# Nanobody mutations against a Roadblock/LAMTOR2 domain

The surface this nanobody covers is a largely hydrophobic stretch of β-strands, bordered by loops and a helix. It belongs to a Roadblock/LAMTOR2 domain-containing protein from unclassified Deltaproteobacteria. Every structure and binding outcome described here is a computational prediction, not a measurement.

Target sequence: MDQETLRQVHNILHSIVRQGMGRVGFMLNQNGRLIAHVGSSPSFHPQARFSEMTEGEEGENVYMSGIEDRYIVGVVFGELVTMETVRDAVEAARPQLTQVLSPYLPR

Starting nanobody: QVQLVESGGGLVQAEGSLRLSCLVSGDVYGYIFLGWYRQAPGKQREFVARISFGGVTEYADSVRGRFTISKDNSKKTLYLQMGSLQPEDTAVYYCRLSNFRSYWGQGTQVTVSS

Predicted complex (target, then binder):
């Protein structure tokens, strides 16, 4: 994935985290490998294989949503934030994410 | 709130075949992997196969070429097609969903007679 696309993805992840009141915004590819992330939390280990990530710490939750079976966008958030708030932030950003990722999506 | 229910286990002769199913239900807000693990009596639970949300598969060396993992997202179901079964495949087979948390089914017994 080229550097301009990654920069745009990082910017969108920052927006999602702010709007959703999250701690971490991240994106995985279809193999479950981390492509990009913003923020930090005790449960999020960007160097680990995602399938081997530690289970979330008490007081942290995760929301994940697929983008055309090619990518996962995800948000780690604290217990005072509702799942609906995070979901709404992700859905609001979905059109922009899809447009930025369009060269890498199936057609 | 997430439930995984395995089915399709049973007794089969060596060289036989079985198809396991795992129905996923409850408050599932995405997953990274769905997978199968197994545990024989007196042994540690071991990885068998997994499939990513995007359809990328991985297999343990001991089952590669004999087992096929697949999924049907519309039915929320994970499958394991097991062929060329041998007595050493005898185990309880568990379904797993991974998404920062791990969720496990109760298991289904597979017994392969010689």
């Amino acid at each position: 994935m080229d550097q301009e696309t990654l920069r745009q993805v990082h910017n969108i992840l920052h927006s999602i985290v702010r709007q959703g009141m999250g701690r971490v915004g991240f994106m995985l590819n279809q193999n479950g490998r981390l492509i990009a992330h913003v923020g930090s939390s005790p449960s999020f280990h960007p160097q680990a294989r995602f399938s081997e990530m530690t289970e979330g710490e008490e007081g942290e939750n995760v929301y994940m949503s697929g983008i055309e079976d090619r990518y996962i966008v995800g948000v780690v958030f604290g217990e005072l934030v509702t799942m609906e708030t995070v979901r709404d932030a992700v859905e609001a950003a979905r059109p922009q994410l899809t447009q930025v990722l369009s060269p890498y999506l199936p057609r | 709130q997430v439930q995984l229910v395995e089915s399709g286990g049973g007794l089969v002769q060596a060289e036989g075949s079985l198809r396991l199913s795992c129905l996923v239900s409850g408050d599932v807000y995405g997953y990274i992997f769905l997978g199968w693990y197994r545990q024989a009596p007196g042994k540690q639970r071991e990885f068998v196969a997994r499939i990513s949300f995007g359809g990328v598969t991985e297999y343990a060396d001991s089952v590669r070429g004999r087992f096929t993992i697949s999924k049907d997202n519309s039915k929320k179901t994970l499958y394991l097609q097991m062929g060329s079964l041998q007595p050493e495949d005898t185990a309880v087979y568990y379904c797993r969903l991974s998404n920062f948390r791990s969720y496990w089914g109760q298991g289904t017994q597979v017994t392969v007679s010689s």

Numbering runs sequentially along each chain, without an antibody numbering scheme. At the start, binder Y29 and I32 in CDR1 lie near target M64, F53 in CDR2 rests against the region around target I72, and F100 in CDR3 sits among hydrophobic residues including target F50 and V62. All mutations are in the binder. Each candidate is compared with the parent sequence, meaning the best design so far.

1. Does G54E + S102V damage binding to the target? Result: It does; predicted binding suffers. Binder G54 in CDR2 only grazes target Q30 and D69, while S102 in CDR3 grazes target E55. The candidate has no reliable modelled position on the target. A glutamate near D69 may be repelled, and valine offers E55 no hydroxyl, but either explanation is an inference. The parent sequence stays.

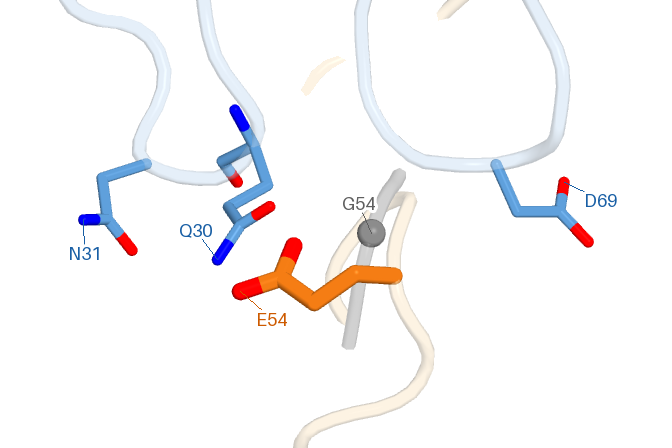
G54E beside target Q30, N31 and D69, with the old side chain gray, the new one orange and target residues blue. The close-ups each come from a single predicted structure, whose polar contacts are dashed; the text counts only contacts that most of the models share.

2. Does V56I + F100L bind less or more avidly than the parent sequence? Result: More avidly, in the prediction. In CDR2, I56 keeps valine's contact with target Q30 but drops N31. In CDR3, L100 still meets target F26, F50, M53 and V62, but gives up phenylalanine's reach to S43, F44 and V76 and its backbone hydrogen bond with G56. Leucine may fit this hydrophobic pocket more comfortably, though the lost contacts do not explain a gain. Both mutations carry forward.

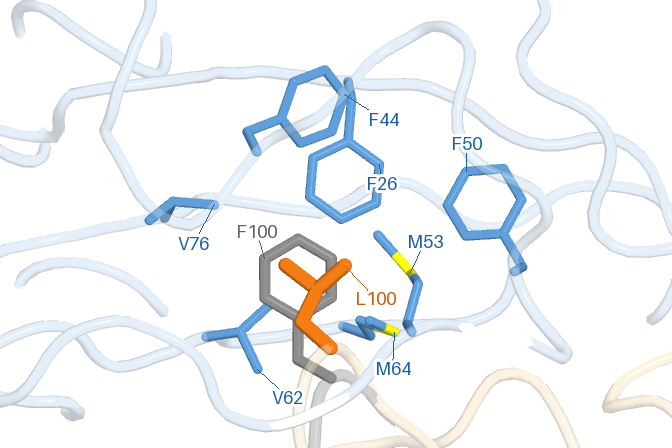
F100L among target F26, F44, F50, M53, V62, M64 and V76.

3. Would S52P + L100Y make the binder better? Result: Probably not; it looks far worse in the model. Binder S52 in CDR2 donates a hydrogen bond to the backbone of target Q30, which proline cannot do. Tyrosine would bring a hydroxyl into the oily pocket around binder L100, possibly without a partner. No dependable arrangement emerges to separate these effects, and both mutations are dropped.

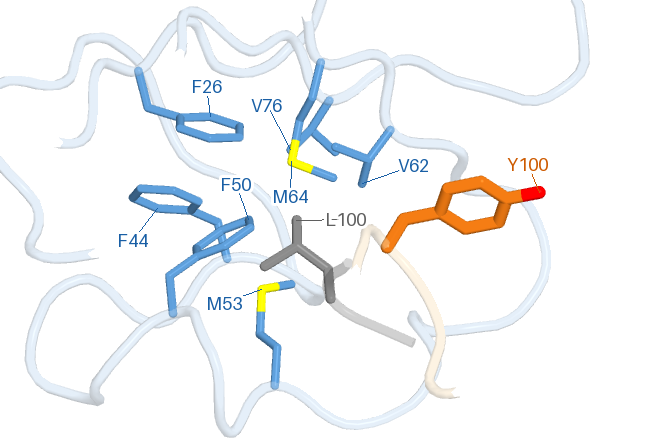
L100Y among target F26, F44, F50, M53, V62, M64 and V76.

4. In what direction, if any, would F33L + F53L move predicted binding? Result: Sharply downward. In the parent sequence, F33 in CDR1 leans on target S51, and F53 lies against target G66, D69 and I72. Leucine remains hydrophobic but lacks the broad, flat ring that may be needed at one or both sites. The candidate cannot be placed with confidence, so both phenylalanines stay.

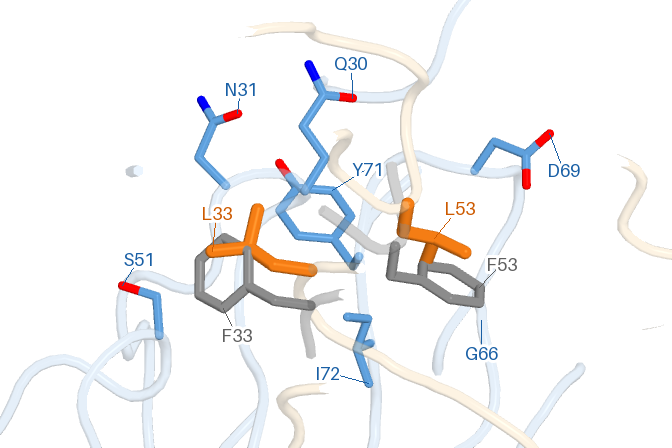
F53L and F33L with target Q30, N31, S51, G66, D69, Y71 and I72.

5. Does R96P + L100A tend to improve or spoil binding? Result: It is predicted to spoil it badly. Binder R96, at the base of CDR3, makes only glancing contact with target S51 and M53, but proline there could distort the loop's foundation. Alanine would leave much of the space filled by binder L100 empty. The modelled complex is too uncertain to show which matters, and neither mutation is kept.

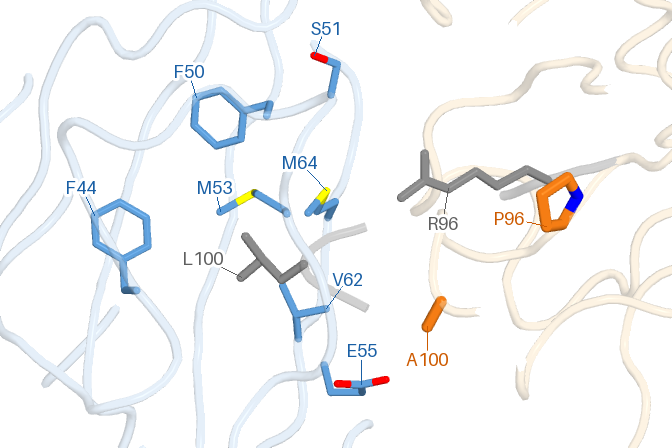
L100A and R96P, laid onto the earlier design's pose, near target F50, S51, M53, E55 and V62.

6. Does Y31N + R96L damage binding to the target? Result: It does; predicted binding suffers severely. Binder Y31 in CDR1 only brushes target M64 and I72, and R96 is similarly peripheral, yet the candidate finds no convincing docking position. Such light contacts do not explain the loss. One or both residues may support the shape of the binder's loops. The parent sequence stays.

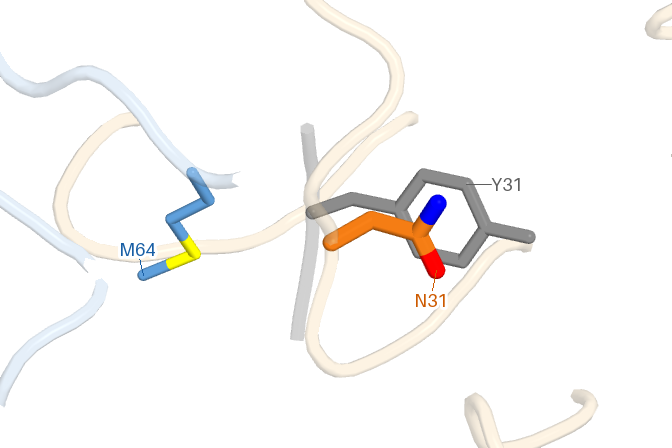
Y31N beside target M64.

7. Does I56R + L100V bind less or more avidly than the parent sequence? Result: Less avidly, according to the model. Arginine puts a long, charged chain where binder I56 rests on target Q30. Valine is shorter than leucine and branches closer to the backbone, so it may fit less well against target F26, F50, M53 and V62. The new contacts cannot be resolved, and both mutations are set aside.

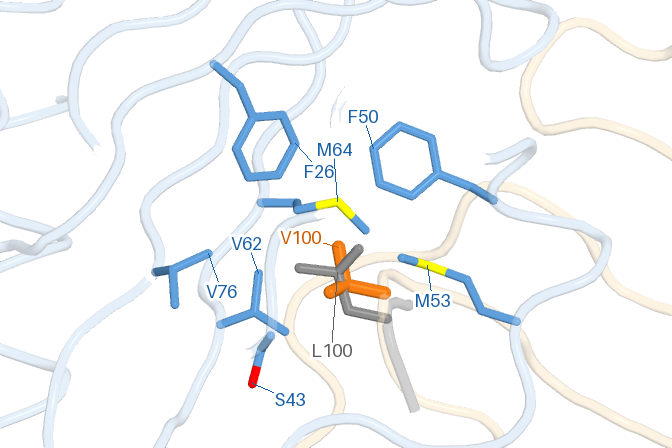
L100V among target F26, S43, F50, M53, V62, M64 and V76.

8. Would Y29P + R101K make the binder better? Result: Probably, yes; predicted binding improves. Binder P29 gives up tyrosine's packing against target Y63 and M83 but preserves the backbone hydrogen bond with M64. In CDR3, K101 hydrogen-bonds to the backbone of target E60, which R101 only skims in the parent sequence. Elsewhere, binder D27 gains a salt bridge with target R87, and binder S52 switches its hydrogen bond from target Q30 to N31. Proline may hold CDR1 in a useful shape, though the credit cannot be divided. Both mutations carry forward.

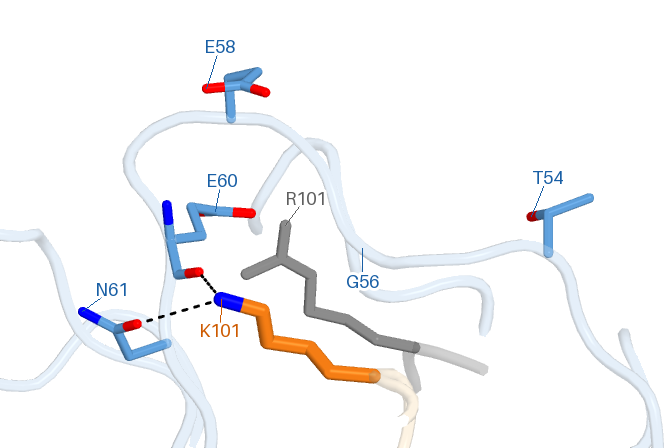
R101K near target T54, G56, E58, E60 and N61.

9. In what direction, if any, would P29L + G30D move predicted binding? Result: Steeply downward. Binder P29 makes its backbone bond with target M64, and G30 sits lightly against the same residue. Leucine removes proline's constraint, while aspartate restricts glycine's freedom and puts a charge beside a hydrophobic side chain. Either could upset CDR1. No trustworthy complex results, and the parent sequence stays.

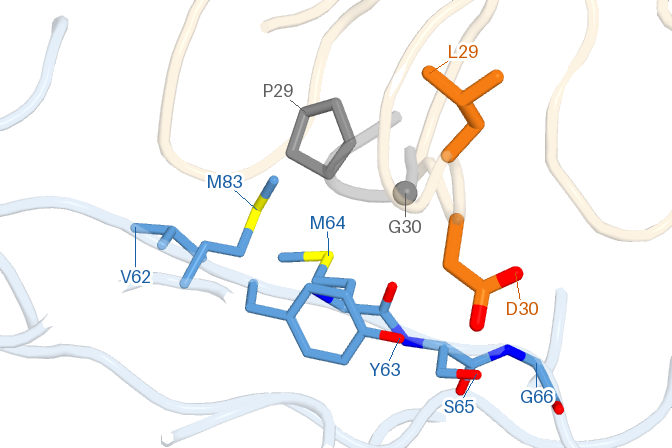
P29L and G30D, laid onto the earlier design's pose, beside target V62, Y63, M64, S65, G66 and M83.

10. Does D27Y + Y31R tend to improve or spoil binding? Result: The prediction has it spoiling binding severely. Binder D27 nestles against target M83 and pairs with R87 on the helix, and tyrosine cannot replace that charge pairing. Arginine at binder position 31 also brings a charge close to hydrophobic target M64 and I72. Both are plausible costs, but the candidate's placement is uncertain. Neither mutation is kept.

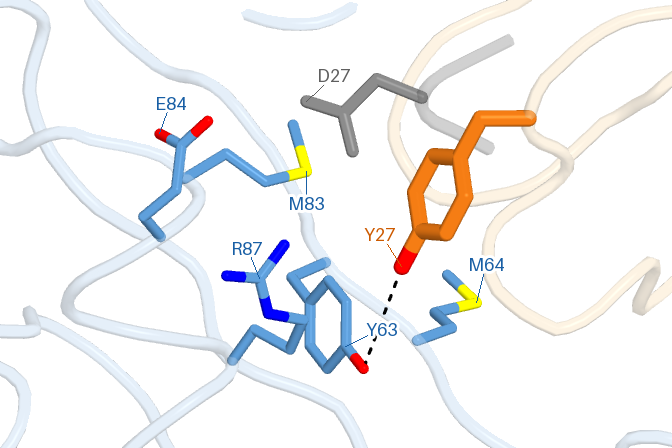
D27Y near target Y63, M64, M83, E84 and R87.

11. Does R50Y + F53N damage binding to the target? Result: It does; predicted binding falls a long way. Binder R50 in CDR2 hardly reaches target S51, whereas F53 now lies across target Q30, G66, D69 and I72. A small, polar asparagine would cover that patch poorly, and the candidate settles into no clear position. As in candidate 4, the lost ring is a suspect but is not tested alone. Both mutations are dropped.

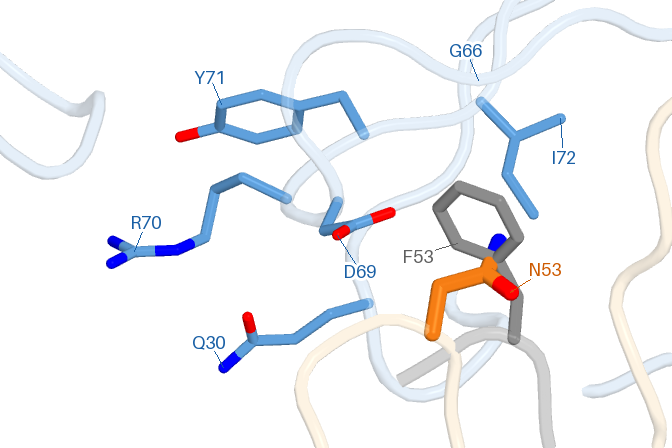
F53N with target Q30, G66, D69, R70, Y71 and I72.

12. Does P29L + S52N bind less or more avidly than the parent sequence? Result: Far less avidly, in the prediction. Binder L29 loses the backbone bond with target M64 and merely brushes Y63 and M64. Binder N52 loses serine's hydrogen bond to target N31, keeping only faint contact with Q30 and N31. Asparagine can form hydrogen bonds, but its extra length may not suit this spacing. The parent sequence stays.

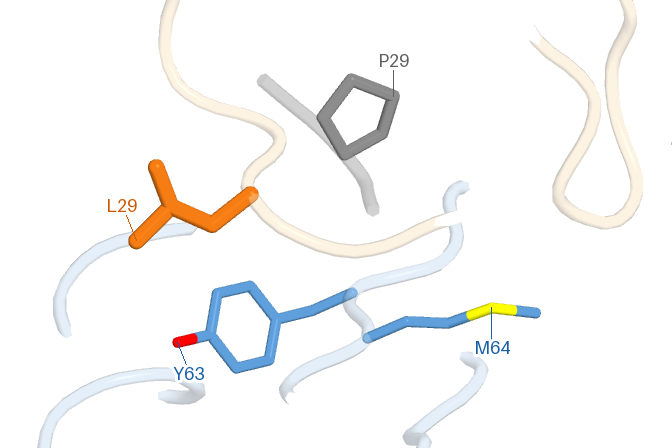
P29L beside target Y63 and M64, with the old binder laid onto the new pose.

13. Would I32L + S102N make the binder better? Result: Probably, yes; it looks far better in the model. Binder L32 keeps isoleucine's contact with target F50 and trades L28 and M64 for N31 and G32. Where binder S102 has no lasting contact, N102 lies against target E55 and hydrogen-bonds to it and to the backbone of T54. Binder N99 also gains a hydrogen bond to the backbone of target V62. Asparagine's amide seems well matched to this polar loop, although leucine's repacking may contribute too. Both mutations carry forward.

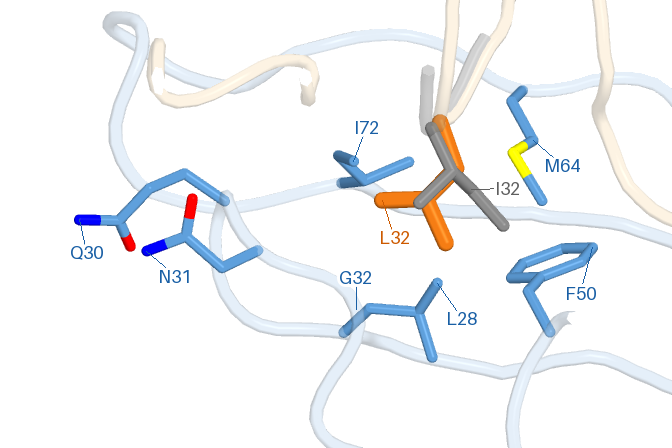
I32L among target L28, Q30, N31, G32, F50, M64 and I72.

14. In what direction, if any, would P29Y + N102S move predicted binding? Result: Far downward. Both mutations restore starting residues. Binder Y29 only skims target M64, S65 and G66, without the backbone bond, and S102 loses asparagine's hydrogen bonds to target T54 and E55. Binder D27 also lets go of target M83 and R87, and binder L32 of target N31. The interface appears to loosen at both CDR1 and CDR3, and the parent sequence stays.

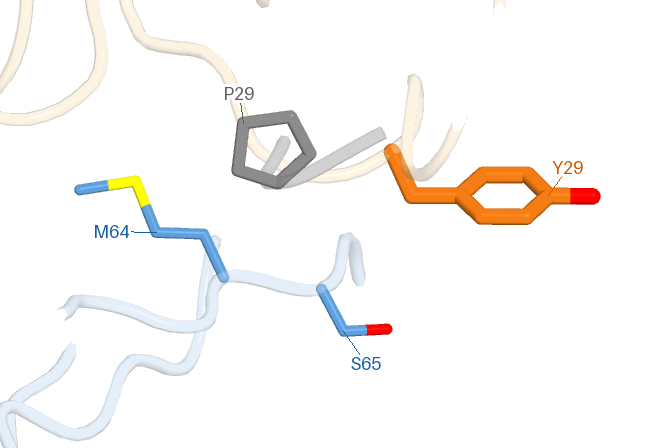
P29Y beside target M64 and S65, with the old binder laid onto the new pose.

15. Does P29Y + L100V tend to improve or spoil binding? Result: It is expected to spoil it greatly. This time binder Y29 keeps the backbone bond with target M64 and rests on Y63 and M83. Binder V100 retains target F50 and V62 and adds S43 and V76, but lacks the backbone bond that L100 now makes with target G56. Again binder D27 loses target M83 and R87, and binder L32 loses target N31. Since these losses accompany both P29Y candidates, tyrosine may displace neighboring parts of CDR1. Neither mutation is kept.

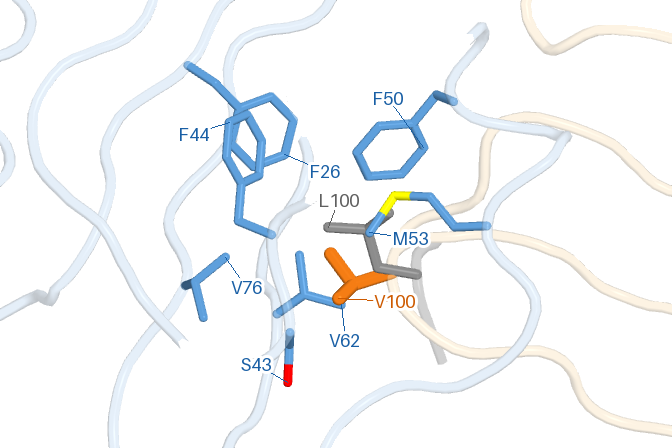
L100V among target F26, S43, F44, F50, M53, V62 and V76.

16. Does P29N + G55L damage binding to the target? Result: It does; predicted binding suffers heavily. Asparagine lacks the ring that constrains binder P29 beside target M64. Leucine adds bulk in CDR2 where G55 just reaches target N31, and may resist the backbone shape that glycine allows. The model offers no credible arrangement to check either idea, and the parent sequence stays.

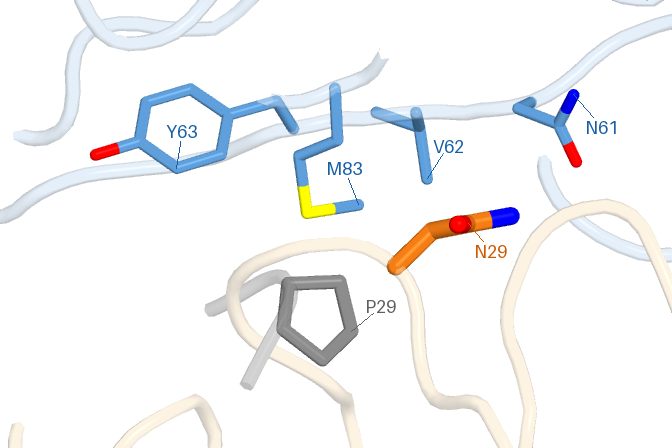
P29N near target N61, V62, Y63 and M83.

Candidate 13 is the best design overall, carrying Y29P + I32L + V56I + F100L + R101K + S102N. Its predicted binding is far better than that of the starting nanobody, and its interface is modelled with confidence.

Final nanobody: QVQLVESGGGLVQAEGSLRLSCLVSGDVPGYLFLGWYRQAPGKQREFVARISFGGITEYADSVRGRFTISKDNSKKTLYLQMGSLQPEDTAVYYCRLSNLKNYWGQGTQVTVSS

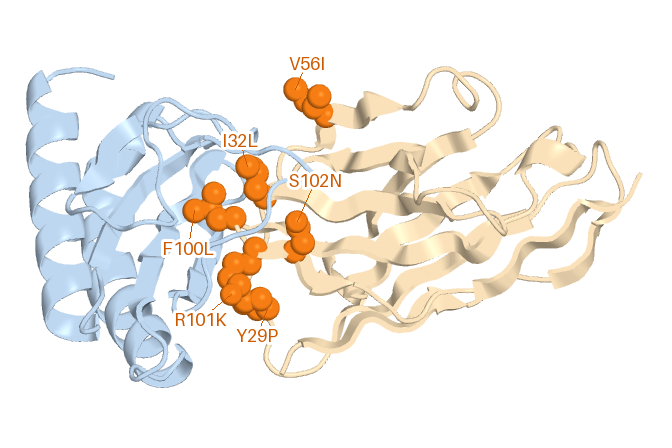
The whole final complex, with the target pale blue, the binder pale orange and side chains that differ from the start shown as orange spheres.

What does this target want from a binder? Because mutations come in pairs, each preference is an inference. In CDR1, the predictions favor an acidic D27 facing target R87, a rigid P29 whose backbone bonds to target M64, and a hydrophobic L32 against target F50. In CDR2, they favor a small hydrogen-bonding S52 and an aliphatic I56 by target N31, an aromatic F53 over target I72, and glycines at binder positions 54 and 55. In CDR3, they favor a medium-sized hydrophobic L100 against target F50 and V62. Around it, polar binder residues N99, K101 and N102 bond to the target backbone at V62, E60 and T54, respectively, with N102 also engaging E55.

The predictions discourage replacing binder P29, removing the ring at F53, enlarging the loop glycines, or putting alanine, valine or tyrosine at position 100. They also counsel care with binder Y31, R50 and R96, since even residues that scarcely meet the target may help hold the binding loops in shape.